# A nanobody against a Herbidospora anti-sigma factor antagonist

The target was an anti-sigma factor antagonist from Herbidospora.

Target sequence: MKTRLHISSRREGGIGVLAPEGEIDAVTRSILAAALSEALAAPGTRLILDLSGVTFLDSGGLGTISDQHRAARENGGMLSVYGGDPRRTRVLWLTGMADWLPVHPDLTTALAAIRER

Starting nanobody, numbered sequentially along the chain: QVQLVESGGGLVRPGGSLRLSCAASGSTSGIVRMGWYRQAPGKQRELVARINIFGLIKYADSVKGRFTISRDNAKNAVYLQMNSLKPEDTAVYYCNAIQMGPVDPDYWGQGTQVTVSS

The predicted pose of the binder on its target:
Amino acid sequence: MKTRLHISSRREGGIGVLAPEGEIDAVTRSILAAALSEALAAPGTRLILDLSGVTFLDSGGLGTISDQHRAARENGGMLSVYGGDPRRTRVLWLTGMADWLPVHPDLTTALAAIRER
Amino acid sequence: QVQLVESGGGLVRPGGSLRLSCAASGSTSGIVRMGWYRQAPGKQRELVARINIFGLIKYADSVKGRFTISRDNAKNAVYLQMNSLKPEDTAVYYCNAIQMGPVDPDYWGQGTQVTVSS
Repeated sequence: MKTRLHISSRREGGIGVLAPEGEIDAVTRSILAAALSEALAAPGTRLILDLSGVTFLDSGGLGTISDQHRAARENGGMLSVYGGDPRRTRVLWLTGMADWLPVHPDLTTALAAIRER
Repeated sequence: QVQLVESGGGLVRPGGSLRLSCAASGSTSGIVRMGWYRQAPGKQRELVARINIFGLIKYADSVKGRFTISRDNAKNAVYLQMNSLKPEDTAVYYCNAIQMGPVDPDYWGQGTQVTVSS
């Protein structure tokens, strides 16, 4: 059985990066939710979500990201986002989520912002 | 296509209240944000308040604490309660909706006049 979403992790200068690849929709968003929850479990954790491999993001998937960002802030941590093709992650922009969710154009910018907290 | 029908504008004294309503009709699937903008004579259109499908709200600084936006998802409607109105709130108020899908995602109502004067 082939999973339409795979999530890898790496570290960039001591900061964790989660990199989903594939589609985030009703079938797969629980996979993303579990990965984010695990990565952000420790209080004060700062994490980057790399959307560059995401081929589709629906509103429910964005809701999952928004919920995890809120939970991270309440636990003294931070969730930042970078990457993503505007055509494949349009919901991020059309909802105006950048007013609440730190969205960066590239990894360098995301790292600089997360380190200055 | 999305059609936006506004109501509730009018003339009111300073310190008074008005409630604006905007209902979306037609092909309303995929609306992800609704809100209110205003334009006074000689000025650019400016944000008043907006709310997205997650319930996240942004207000212009000039109206914060006096205006309240709310949403009825079942009716695809958005409301603006305007309290403690001032002469500088005088403007045409426009409903806006953003729909996921179309190349041009913006829809606008025809506007409703709000006039605050003695």

All structures here were computed, as was every verdict on whether a change helped or harmed binding; nothing was measured.

## CDR2 and CDR3 at the target's S59 and R90

With F54Y and V103K, the binder was expected to bind more tightly. In CDR2, F54 had lain against the target's S59, L62, G63, T95 and M97. Tyrosine kept all of these and added a hydrogen bond to the S59 backbone. In CDR3, V103 had only grazed the target's R90, and lysine found no lasting partner, but its neighbours rearranged. G101 took over from P102 in hydrogen bonding to R90, while D104 formed a salt bridge with R90 and replaced P105 against the target's L94. Either swap could have driven the gain, and both went into the working design.

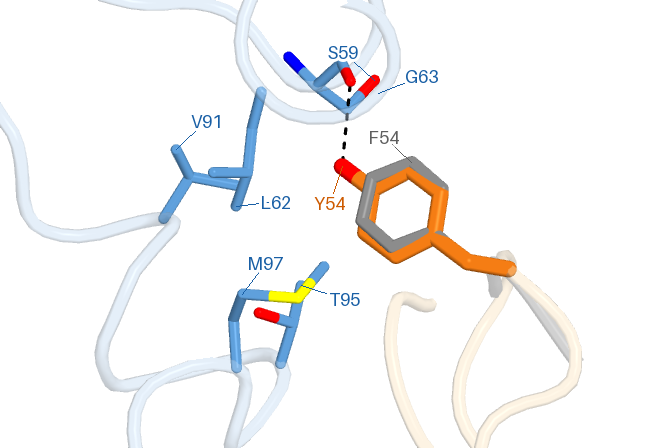
F54Y, with the old side chain in gray, the new one in orange and target residues, including S59, L62, T95 and M97, in blue. Only one of the repeated predictions is pictured each time, with dashes for its possible hydrogen bonds; the text follows the consensus of the predictions, so the two can differ.

When D104Y went into the binder, predicted affinity fell steeply. Aspartate had touched the target's R90 and L94 and paired with the arginine's charge. The mutant could not be placed reliably, but a bulky, neutral ring cannot make that salt bridge, a likely reason for the loss.

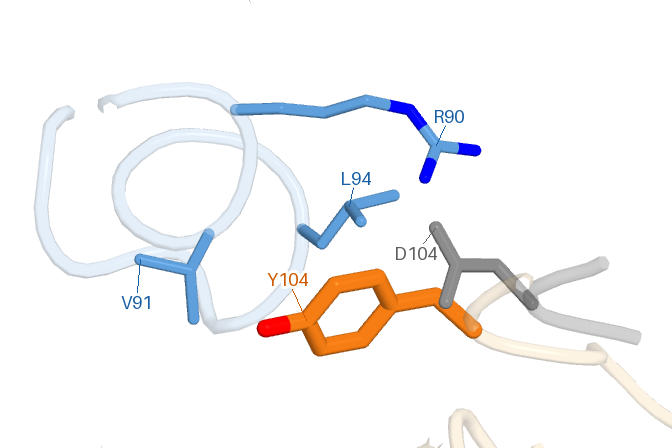
D104Y beside the target's R90, V91 and L94.

Carrying V32Q and D104W, the binder was predicted to engage the target far less readily, and its position was uncertain. V32 in CDR1 had rested on the target's L94 and T95, a snug spot for a longer, polar glutamine. Tryptophan again removed the charge facing R90, which may have been enough by itself.

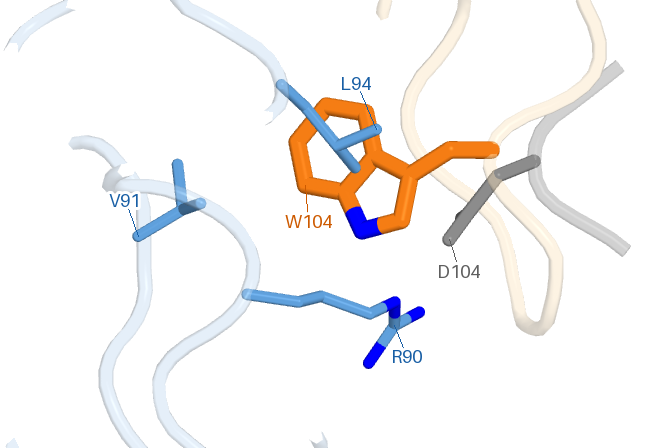
D104W, laid onto the earlier design's pose, near the target's R90, V91 and L94.

## Around the target's D99 and W100

Swapping in K58Y and I98T gave a much weaker predicted binder, with no dependable pose. K58 in CDR2 had formed a salt bridge with the target's D99, and I98 in CDR3 had leaned on its L94. The mutant gave up a charge pair and some hydrophobic surface at once, so the blame could not be divided.

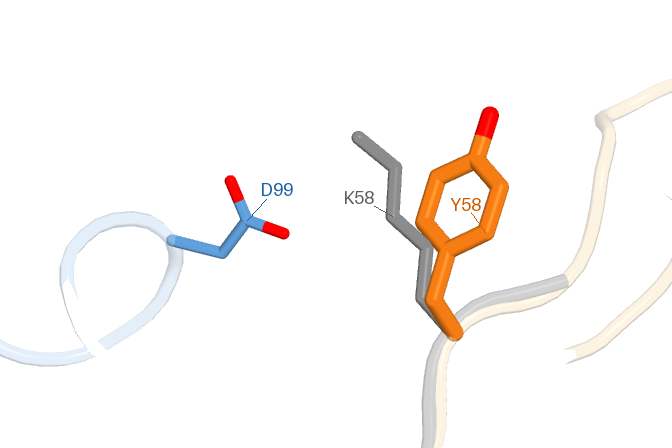
K58Y, laid onto the earlier design's pose, facing the target's D99.

With R50Y and L56Q, both in CDR2, tighter binding was expected. R50 had made a second salt bridge to the target's D99. Tyrosine instead hydrogen bonded to D99 and the G96 backbone and lay against the target's W100. Glutamine kept the leucine's contacts with the target's M97 and W100, and the binder's K58 now nestled against D99 as well. One lysine may have been enough to answer that charge, leaving room for a ring with several partners, though neither swap was tested alone. Both joined the working design.

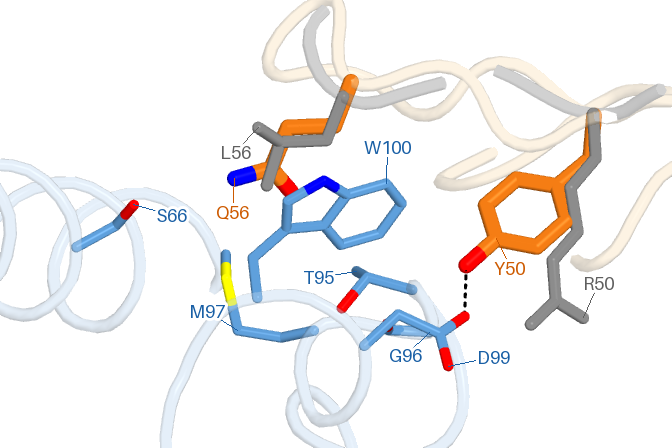
R50Y and L56Q among the target's G96, M97, D99 and W100.

## CDR1 and CDR2 along the target's T95 to W100

When R33H was put into CDR1, computed affinity dropped sharply and the pose became unreliable. Arginine had only brushed the target's L94, T95 and G96, so its contacts did not explain a loss this large. The long side chain may have helped organise the neighbouring loops.

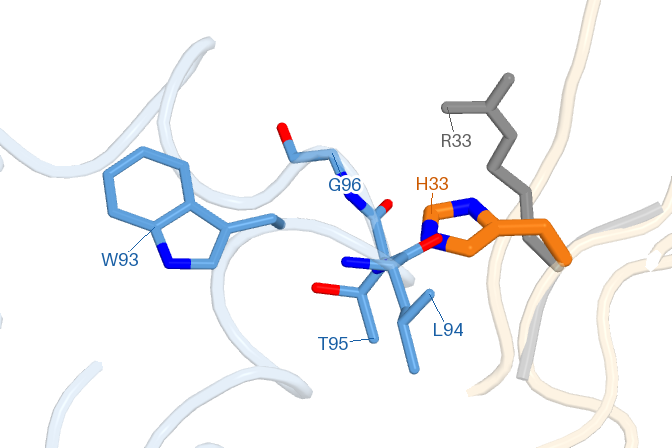
R33H, laid onto the earlier design's pose, near the target's L94, T95 and G96.

Bearing Q56A and K103Y, the binder was modelled as binding much less readily, with no settled position on the target. The binder's Q56 had covered the target's M97 and W100, and alanine was probably too short to do so. K103 had no stable target contact to lose, but tyrosine there could have disturbed CDR3.

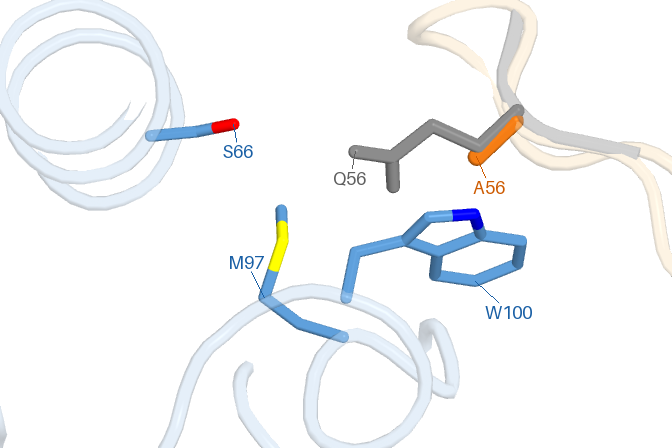
Q56A, laid onto the earlier design's pose, with the target's S66, M97 and W100.

Swapping in N52Y and Q56F also left a far weaker binder in the prediction, again without a trustworthy pose. The small N52 of CDR2 had sat against the target's T95 and hydrogen bonded to its backbone. Two new rings, one there and one over the target's M97 and W100, may have crowded a surface that was already filled.

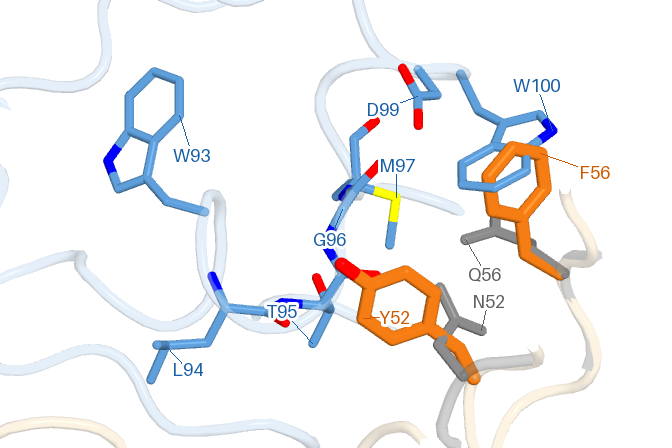
N52Y and Q56F, laid onto the earlier design's pose, along the target's T95, M97 and W100.

With Y50L and G101L, the binder was expected to bind far less tightly, and no convincing complex emerged. Leucine at 50 lacked the hydroxyl that had reached the target's G96 and D99. In CDR3, G101 had hydrogen bonded to the target's R90 through its backbone, and adding a side chain could have disfavoured the conformation this required.

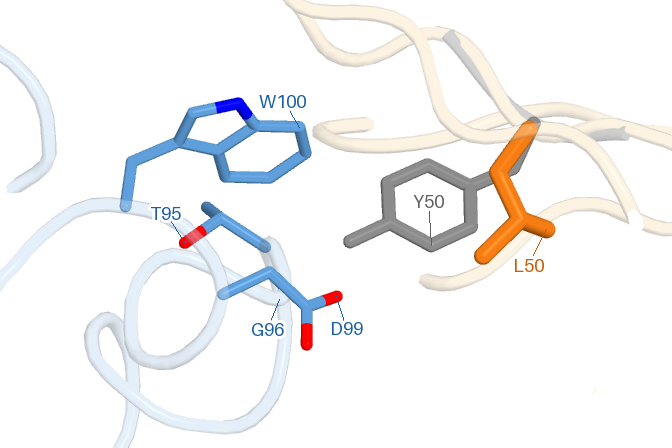
Y50L, laid onto the earlier design's pose, near the target's G96, D99 and W100.

## The target's L94 and the helix carrying S59

When I98V went into the binder, predicted affinity held about level. Valine touched the target's L94 as isoleucine had, suggesting that a branched hydrophobic residue sufficed even when one carbon shorter. The working design kept isoleucine.

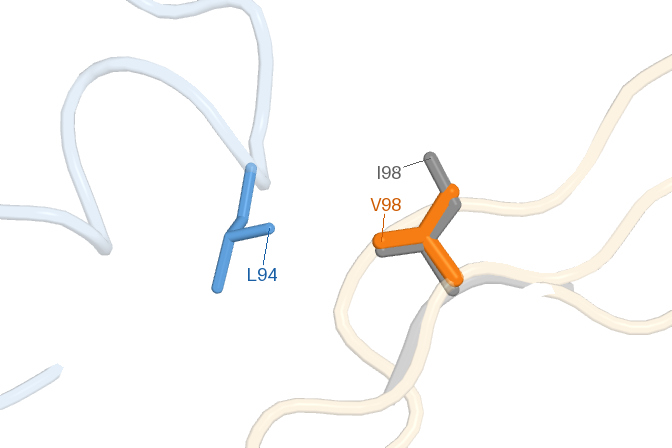
I98V against the target's L94.

Carrying Y54D and K58R, the binder was predicted to bind far less readily and could not be placed with confidence. Aspartate removed the ring that had covered the target's L62, G63, T95 and M97, putting a charge on a largely nonpolar patch. Arginine preserved the positive charge opposite the target's D99, so position 54 was the likelier culprit, though this was not isolated.

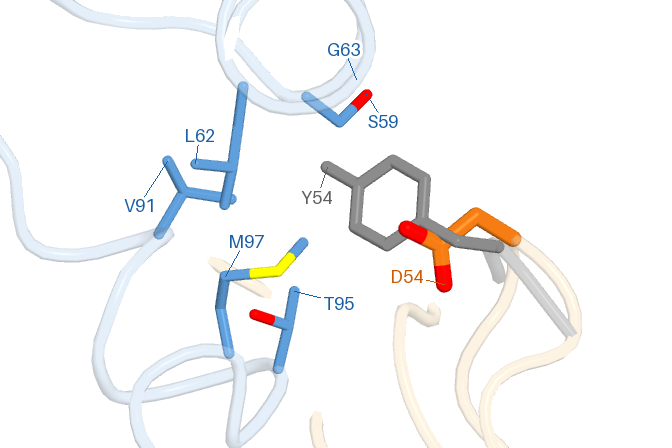
Y54D, laid onto the earlier design's pose, by the target's S59, L62, G63 and M97.

Swapping in I53N produced a much weaker predicted binder. This CDR2 isoleucine had only skimmed the target's S59, and asparagine made no lasting contact. The changes lay elsewhere: the binder's V32 lost the target's L94 and its M100 lost the target's F56, while its R33 gained T95. I53 may therefore have served mainly to hold the loops in register.

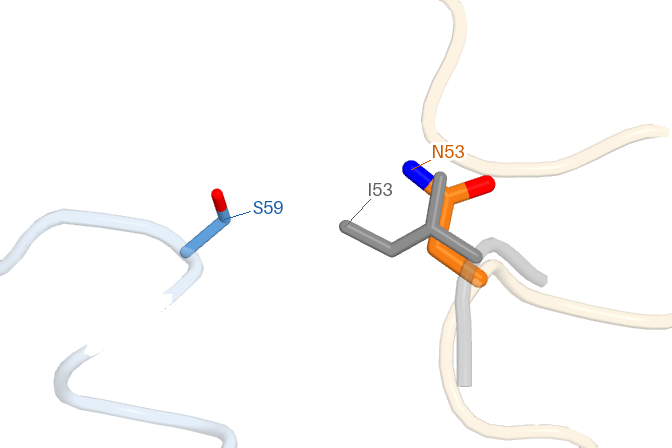
I53N near the target's S59.

With Y54R and I98R, binding was expected to be far weaker, and the pose was unresolved. One arginine replaced the ring on the target's L62 and M97, and the other replaced the hydrophobic contact with its L94. Burying charge at either site would plausibly be costly. Position 54 had now fared badly with both signs of charge, though always alongside another swap.

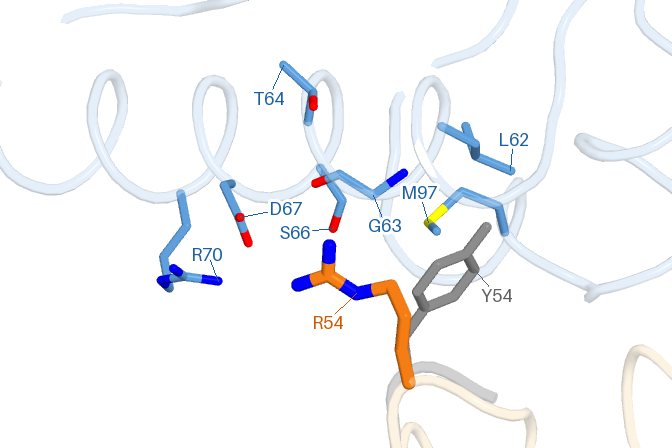
Y54R, laid onto the earlier design's pose, near the target's L62, G63, D67 and M97.

## CDR3 and the target's R90

When P105G was put into CDR3, predicted affinity rose. Neither the proline nor the glycine held a steady contact with the target. The binder's R33 settled onto the target's T95, while its D104 left L94. That exchange did not clearly explain the gain; a freer backbone may have let the loop sit more comfortably. The working design took on G105.

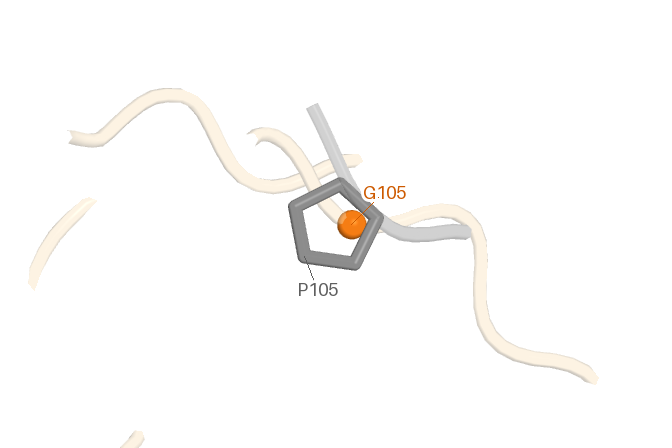
P105G, with no target residue close enough to be drawn.

Bearing Y50K and M100E, the binder was computed to bind far less readily, with no reliable pose. By then Y50 hydrogen bonded to the target's G96, D99 and W100, an arrangement that flexible lysine was unlikely to reproduce. The binder's M100, in CDR3, had lain among the target's F56, R90, V91 and L94. Glutamate might have paired with R90, but its other neighbours there would have been hydrophobic.

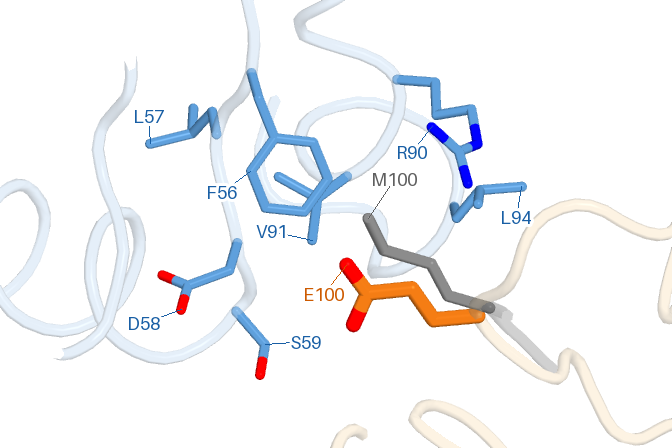
M100E, laid onto the earlier design's pose, among the target's F56, R90, V91 and L94.

Swapping in I53V and D104T gave a weaker predicted binder, and the working design stood. Valine lost the isoleucine's faint touch on the target's S59. Threonine hydrogen bonded to the target's R90 and reached L94, but gave up the salt bridge. The binder's R33 also came off T95, and its M100 off R90. Either swap could have been responsible, though every mutant that replaced D104 had fared worse.

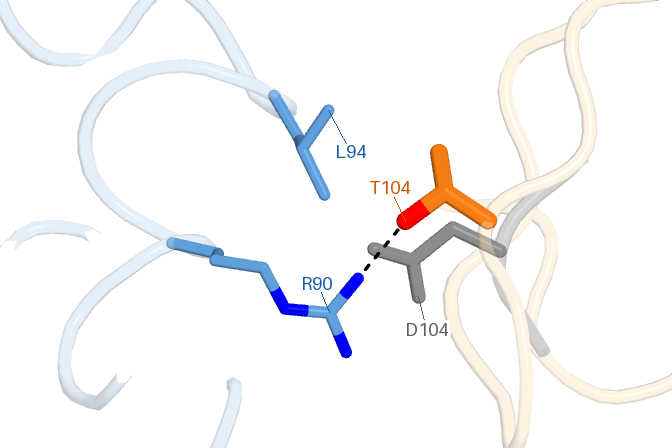
D104T beside the target's R90 and L94.

## The complex as a whole

The best design carried R50Y, F54Y, L56Q, V103K and P105G. It was predicted to bind far more strongly than the starting nanobody, and its interface was modelled with confidence.

Final sequence: QVQLVESGGGLVRPGGSLRLSCAASGSTSGIVRMGWYRQAPGKQRELVAYINIYGQIKYADSVKGRFTISRDNAKNAVYLQMNSLKPEDTAVYYCNAIQMGPKDGDYWGQGTQVTVSS

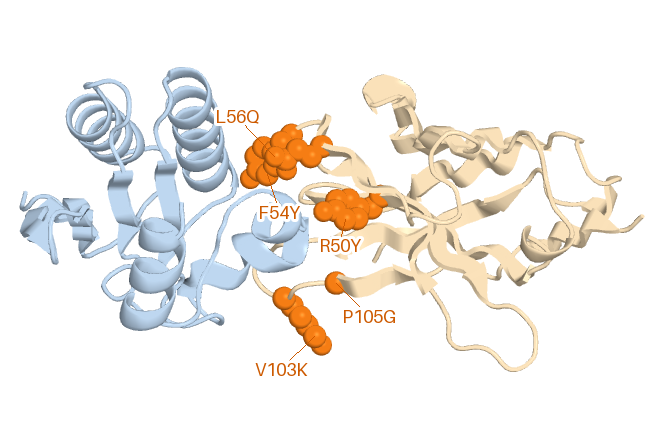
The final complex, with the target in pale blue, the binder in pale orange and the side chains that differ from the start as orange spheres.

## What this target wants

The predictions favoured nonpolar cover over the target's L94 and T95, supplied by the binder's V32, I98 (or valine) and M100, with that methionine also reaching the target's F56 and V91. In CDR2 they favoured tyrosines that both packed and hydrogen bonded: Y54 between the target's S59 and M97, and Y50 at its G96, D99 and W100. The best design also kept a small polar N52 on the T95 backbone and a medium-sized Q56 over M97 and W100.

Two charge pairs flanked this patch, the binder's K58 with the target's D99 and the binder's D104 with the target's R90. Glycine at binder position 101 gave R90 a backbone partner, and glycine at 105 was preferred to proline. R33 and I53 were worth keeping despite their sparse contacts.

The predictions argued against charges at binder positions 54, 98 and 100, rings at 52, 56 and 104, and giving up either remaining salt bridge. Most of those warnings came from paired swaps with uncertain poses, so the firmest were the ones tested singly: D104Y, R33H and I53N.